User: The target is RNA polymerase from Paenibacillaceae.

Target sequence: MKDLDLHPWLIRMSQGEEEAFQVVYEATRDHAYRFISYLAPRQQDAGDIMSEVYLELYRSVHTYDPQQNFGAWFSGLMIRQVRNWKRREWRLFRITEKLKLSTGRSADPAAERPFTALDDQLELLPLLQTLPLKLKEVIVLRYYQDCPLTEIAVLLEVPLGTVKSRHHHALKQLRRRFAEQGMEKEGDGFVY

Starting minibinder sequence: GSSKIVVKYKNSIITFTTDENGNRTLRIDFKQKDKNGEIIRGTVIFRMKPDGTLTSEGPPEEEIDRSILFNIRLLKYLAFPEERKLQ

Backbone model:
């Protein structure tokens, strides 16, 4: 994203040009994959959620105001798709239990991930998996997207106090979990 | 006495040290690939004095891979919750 001025391409994309969509895709795909991977219910869902994200980007491109910050708008789009995926998966689970169905709307294909080389850089992902989605959203927006808490509140459509509370609780849980990982003792002191 | 915590990942080593005077250091040694696929190594160090003063050293953030930068930023706030008072 930082090496290409996307603004002219975002304007052209908002006007429906397919070439501009492809330029934006190539410029954003790695960022989007990592963003989605941190939030997805399972790592293996990231590729399918990516497809839903870019399908929705294509469908909603004419609603994007090019004077708005694209990173924030796109982050909101991605979060909505992760939330939709989680809700859809939850509904299919409940239907199957009640009706004893053998198949749902879409089988989990265990799709190959075109981005497996990027997975090596997701070293904190296991730590994040212990958080509820609403807490993960705040952490990823604040620390991966570098979005201030005031803007996160607008993006998530919740009060700033709620964002601050979620931020606090998320860091507290992550700190406890991180301390549990750091057990190799070196030097003169003891690790507690 | 002093204490030292080391957490090792595939591409990074995280060292948190507290000395006898209460000075705390978070050191993150990492490796990443550049645009040509070559391995680049870097180190970010945060130092907090007992009075809450935080200093840092390392490569410019724009030279650091976004996922590694995410790790660095998150680890900083996990290690030094007092730093949030300076935002």
């Amino acid at each position: 994203m930082k090496d290409l001025d996307l603004h002219p391409w975002l304007i052209r994309m908002s006007q429906g040009e397919e070439e501009a969509f492809q330029v934006v895709y190539e410029a954003t795909r790695d960022h989007a994959y990592r963003f989605i991977s941190y939030l997805a219910p399972r790592q293996q869902d990231a590729g399918d959620i990516m497809s839903e994200v870019y399908l929705e980007l294509y469908r909603s491109v004419h609603t994007y105001d090019p004077q708005q910050n694209f990173g924030a708008w796109f982050s909101g789009l991605m979060i909505r798709q992760v939330r939709n995926w989680k809700r859809r998966e939850w509904r299919l689970f409940r239907i199957t239990e009640k009706l004893k169905l053998s198949t749902g709307r879409s089988a989990d294909p265990a799709a190959e991930r075109p981005f497996t080389a990027l997975d090596d850089q997701l070293e904190l992902l296991p730590l994040l998996q212990t958080l509820p989605l609403k807490l993960k959203e705040v952490i990823v927006l604040r620390y991966y997207q570098d979005c201030p808490l005031t803007e996160i509140a607008v993006l998530l459509e919740v009060p700033l106090g709620t964002v601050k509370s979620r931020h606090h609780h998320a860091l507290k849980q992550l700190r406890r979990r991180f301390a549990e990982q750091g057990m190799e003792k070196e030097g003169d002191g003891f690790v507690y | 006495g002093s204490s030292k915590i080391v957490v090792k990942y595939k591409n990074s080593i995280i060292t948190f040290t507290t000395d006898e005077n209460g000075n705390r250091t978070l050191r993150i040694d990492f490796k990443q690939k550049d645009k040509n696929g070559e391995i680049i190594r870097g180190t970010v160090i945060f130092r907090m004095k007992p009075d809450g003063t935080l200093t840092s050293e390392g490569p410019p953030e724009e030279e650091i891979d976004r996922s590694i930068l995410f790790n660095i930023r998150l680890l900083k706030y996990l290690a030094f919750p007092e730093e949030r008072k300076l935002q």

All structures and binding changes here are computed predictions rather than measurements.

The first design makes N11->Y in a binder loop and S67->L in helix 1. N11 hydrogen-bonds with target D120 and E123, while S67 hydrogen-bonds to target R34 and touches Q121. Is it predicted to hold onto the target as well as the start?

Reply: Yes, about as well. Y11 lies against target D120, Q121 and E123, and L67 against R34, Y38, Q121 and L122. The added packing may simply offset the lost side-chain hydrogen bonds. The start remains the working design.

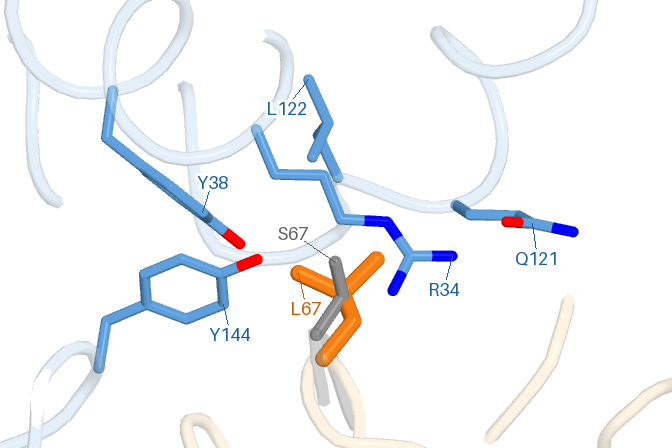
S67->L beside target R34, Y38, Q121 and L122, with the old side chain gray, the new one orange and target residues blue. Dashes in these pictures mark polar contacts in a single prediction; only those that persist from model to model count as bonds in the text.

User: Binder R66, in helix 1, rests against target Y144. Does R66->P enhance predicted binding?

Reply: Yes, it enhances predicted binding. P66 meets target R34 instead, and binder R73 gains a hydrogen bond to the backbone of target Y143. Proline often suits the start of a helix, and removing a positive charge near R34 may also help. R66->P enters the working design.

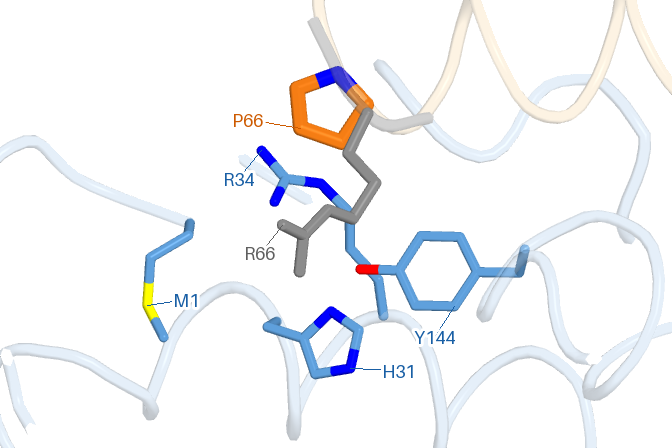
R66->P with target H31, R34 and Y144.

User: S12, in binder strand 2, hydrogen-bonds to target E123. Does the S12->K design retain less predicted affinity than the working design?

Reply: Yes, far less in the model. K12 forms a salt bridge with E123, but binder V7 and Y9 lose their contacts with target Q181 and L124, respectively. The long lysine may displace its neighbours despite the attractive charge. S12 stays.

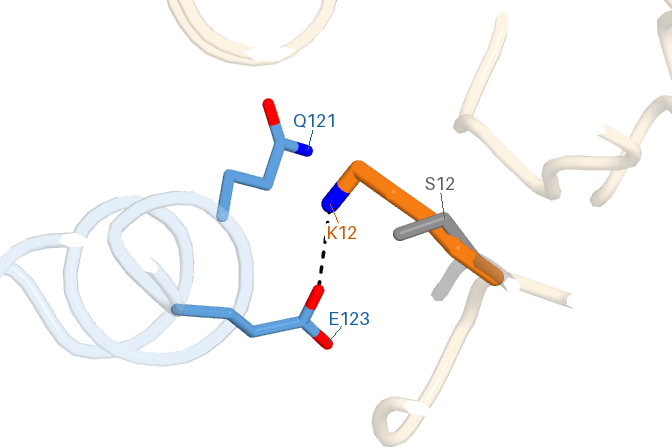
S12->K with target Q121 and E123.

User: Binder L74, in helix 1, sits among target L124, I139, Y143 and L174. Is the L74->Y design expected to hold on as well as before?

Reply: Yes, about as well. Y74 trades target L124 for L128 and keeps the other partners, suggesting room for a ring. Binder Y9 shifts onto target L125 and P126, while binder K10 loses its salt bridge to target D120. The working design is unchanged.

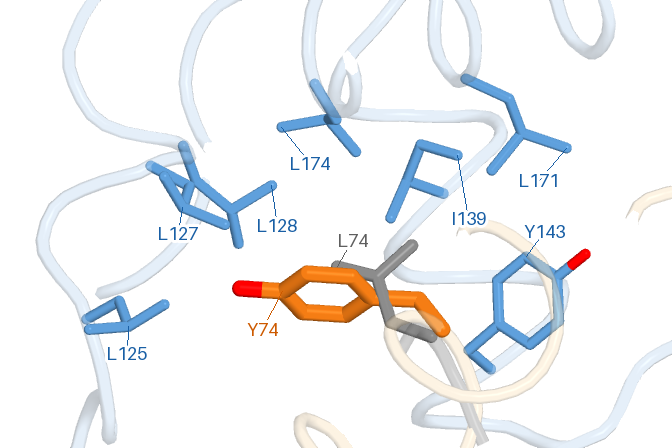
L74->Y among target L128, I139, Y143 and L174.

User: N71, in the same helix, touches target L124. Does N71->R improve modelled binding?

Reply: No, it reduces modelled binding. R71 leaves L124 for a salt bridge with target E123, and binder Y9 loses L124 too. The charge pair apparently fails to repay the lost packing, so N71 stays.

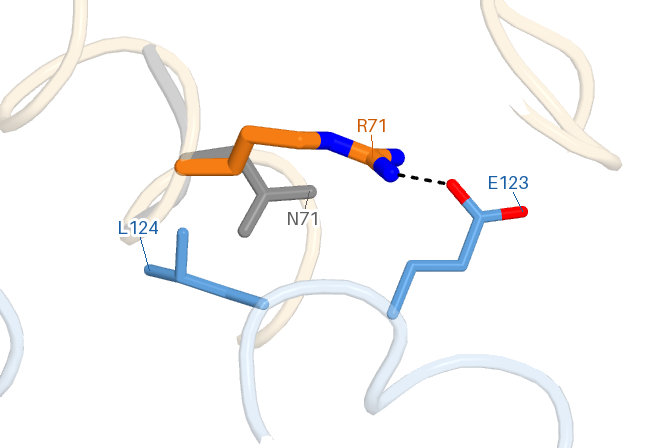
N71->R with target E123 and L124.

User: Next come S3->N and R73->E. Binder loop residue S3 touches target V191. R73, in helix 1, packs against target Y143, bonds to its backbone and forms a salt bridge with D146. Is predicted affinity lower?

Reply: Yes, predicted affinity falls sharply. N3 still touches V191, but E73 has no lasting partner. Placing an acid near target D146 is the likelier cause, although the two mutations are not separated. Neither is kept.

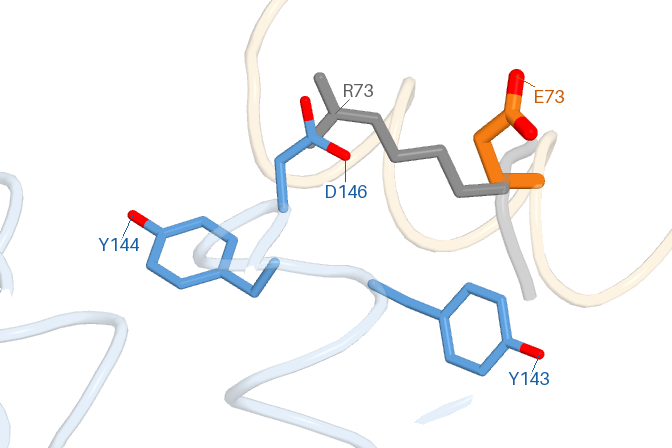
R73->E with target Y143, Y144 and D146.

User: Binder loop residue K4 touches target E186, and R84 in helix 2 only grazes target H167. With K4->D and R84->E, is the binder predicted to hold on as well?

Reply: Yes, and far better in the model. D4 makes no steady contact, while E84 hydrogen-bonds to target H168, rests against L171 and forms a salt bridge with R175. Binder Y77 and Q87 add hydrogen bonds to target R175 and Y143, respectively. An acid plausibly suits this basic patch, though D4 may contribute too. Both join the working design.

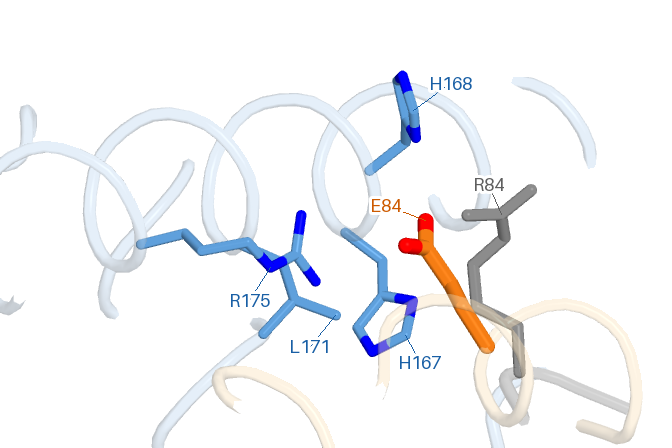
R84->E with target H167, H168, L171 and R175.

User: Binder loop residue D65 forms a salt bridge with target R34. Y77, in helix 1, touches target Y143 and L171 and bonds through its backbone to R175. Do D65->Y and Y77->A enhance predicted binding?

Reply: No, predicted binding is essentially unaltered. Y65 gives up the salt bridge and leans on target Q121. A77 keeps the same partners as tyrosine, suggesting that the ring is dispensable. Neither mutation is carried forward.

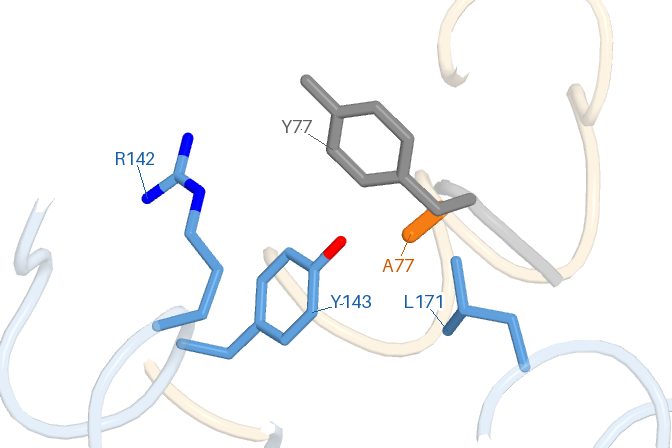
Y77->A with target R142, Y143 and L171.

User: F16, in binder strand 2, touches target F178, while K31 in strand 3 has no regular partner. Do F16->M and K31->W lower the expected affinity?

Reply: No, expected affinity stays about the same. M16 still meets F178, so another hydrophobic side chain seems adequate, and W31 does not engage the target. The working design stands.

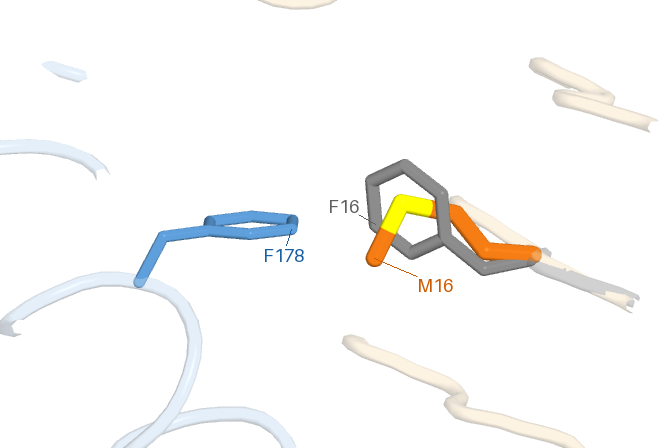
F16->M beside target F178.

User: Now L74->Y comes with L78->V, both in helix 1. L74 touches target I139, Y143 and L174, and L78 touches L171, L174 and R175. Does the modelled binder hold on as well as before?

Reply: Yes, it is predicted to hold on better. Y74 adds target L128, while V78 exchanges L171 for F178 and keeps a backbone hydrogen bond to R175. Binder I5 also reaches F178, though the salt bridges from binder K10 and D65 disappear. Since L74->Y alone is neutral in an earlier background, the smaller valine may help the ring settle, but valine is never tested alone. Both enter the working design.

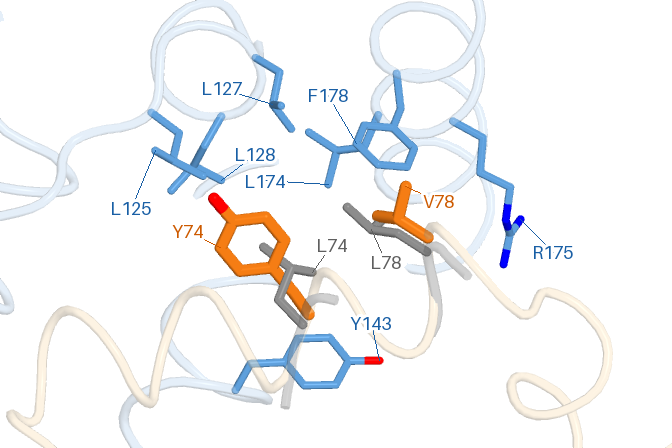
L74->Y and L78->V with target L128, Y143, L174, R175 and F178.

User: In helix 1, S67 and N71 now both hydrogen-bond to the backbone of target E123. S67 also bonds to target Y38 and touches L122, while N71 touches L125. Do S67->G and N71->M strengthen predicted binding?

Reply: No, they greatly weaken predicted binding. G67 only brushes the target, and M71 lies against E123 and L124 without the hydrogen bond. Binder Y9 also loses target L125 and P126. Lost polar anchors probably matter, and glycine may loosen the helix, but the blame cannot be divided. Both are dropped.

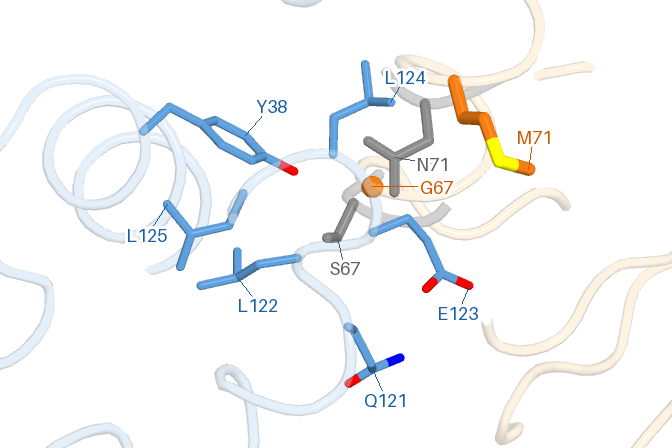
S67->G and N71->M with target Y38, L122, E123, L124 and L125.

User: Binder D65 now touches target Q121, and E84 engages target H168, L171 and R175. Does a design with D65->G and E84->D retain less computed affinity?

Reply: Yes, it is predicted to retain less. G65 scarcely reaches target D120, and D84 merely skims H167 and L171, without the hydrogen bond or salt bridge. Aspartate may be too short, though the glycine could also cost something. Neither is kept.

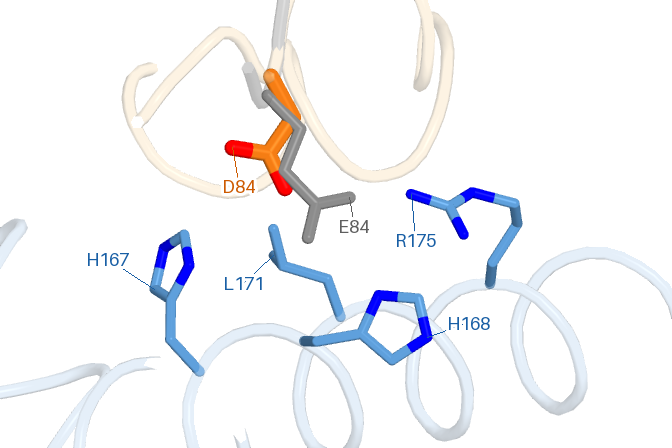
E84->D with target H167, H168, L171 and R175.

User: Binder R73 now just packs against target Y143. Is the R73->K design predicted to hold on as well?

Reply: Yes, about as well. K73 keeps that contact, probably because lysine is likewise long, flexible and positive. The working design keeps arginine.

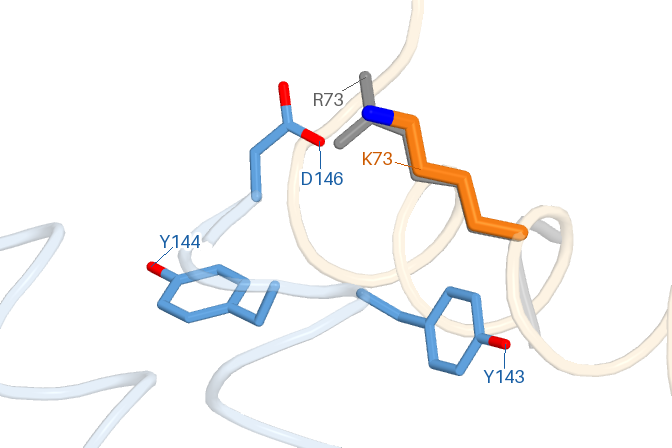
R73->K with target Y143, Y144 and D146.

User: At that same position against target Y143, does R73->Y enhance modelled binding?

Reply: No, modelled binding is far weaker, and the binder cannot be placed reliably, so contacts offer no explanation. With lysine tolerated and the glutamate design faring badly, this position seems to prefer a flexible positive side chain, perhaps because target D146 is nearby. R73 stays.

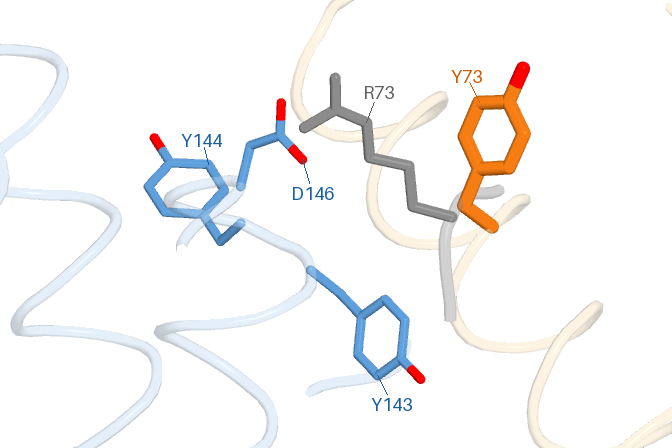
R73->Y with target Y143, Y144 and D146.

User: V6, in binder strand 1, has no stable contact, and Y77 still meets target Y143, L171 and R175. Do V6->E and Y77->I cost predicted affinity?

Reply: No, predicted affinity is much the same. E6 only grazes target G182 and K185, and I77 preserves tyrosine's contacts. As with alanine, the hydrogen bond to R175 comes from the binder's backbone, which may explain the tolerance. Neither is adopted.

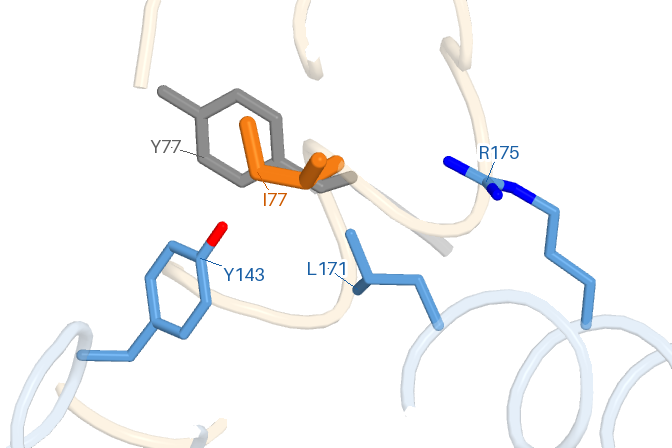
Y77->I with target Y143, L171 and R175.

User: Binder loop residue S2 lacks a steady partner, and K33 in strand 3 bonds through its backbone to target Q121. With S2->Y and K33->D, is the predicted hold as good?

Reply: Yes, the predicted hold is about equal. Y2 finds no partner either, and D33 keeps the backbone bond, which apparently tolerates either charge. The working design is unchanged.

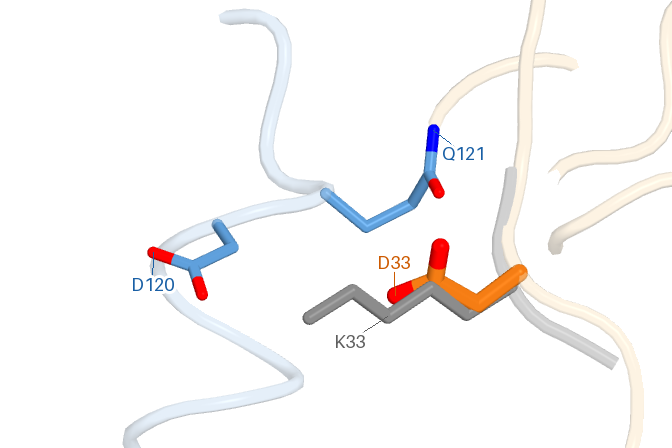
K33->D with target D120 and Q121.

User: In helix 1, R73 touches target Y143, and V78 sits against target L174, R175 and F178. Do R73->K and V78->K together improve predicted binding?

Reply: No, predicted binding drops steeply, and no trustworthy arrangement of the complex emerges. Because R73->K alone is neutral, V78->K is the likely cause, presumably by forcing a charge into a largely hydrophobic patch beside positive R175. Neither is kept.

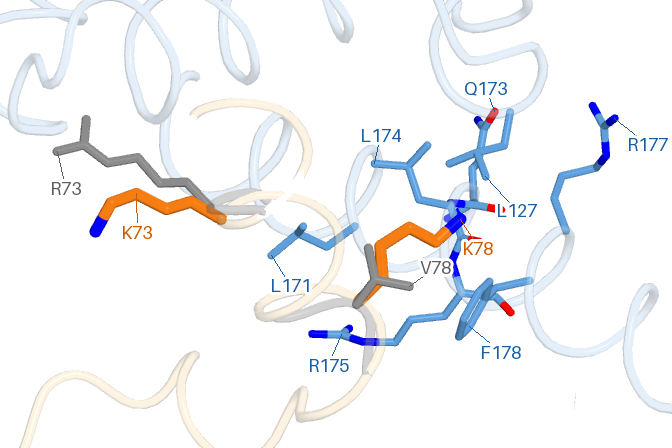
V78->K and R73->K laid onto the earlier design's pose, with target L174, R175 and F178.

User: Which design is best overall?

Reply: The working design carrying K4->D, R66->P, L74->Y, L78->V and R84->E. It is predicted to bind far better than the start, with a confidently modelled interface.

Its sequence: GSSDIVVKYKNSIITFTTDENGNRTLRIDFKQKDKNGEIIRGTVIFRMKPDGTLTSEGPPEEEIDPSILFNIRYLKYVAFPEEEKLQ

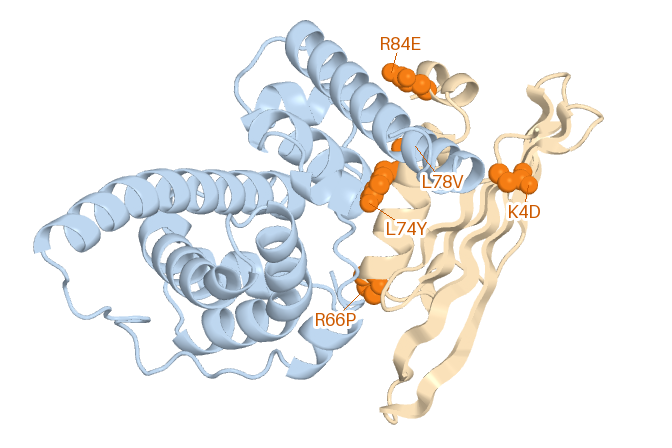
The whole final complex, with the target pale blue, the binder pale orange and side chains that differ from the start as orange spheres.

User: What does this target want from a binder?

Reply: The predictions favor a hydrophobic face on helix 1. Binder F70 and Y74 cover target L128, I139 and Y143, while a compact V78 meets L174 and F178. Binder I5, I14 and F16 also gather around F178.

Around that core, they favor proline at binder position 66, a flexible positive residue at 73, and small polar side chains at 12, 67 and 71 that hydrogen-bond to target E123. Glutamate at 84, introduced together with D4, has the reach for target H168 and R175. Binder positions 2, 6, 31, 33 and 77 appear tolerant.

They disfavor long basic residues at 12 or 71, even when a salt bridge forms, as well as tyrosine at 73 and lysine at 78. Paired mutations also argue against an acid at 73, shortening E84, or removing the hydrogen bonds at 67 and 71 together.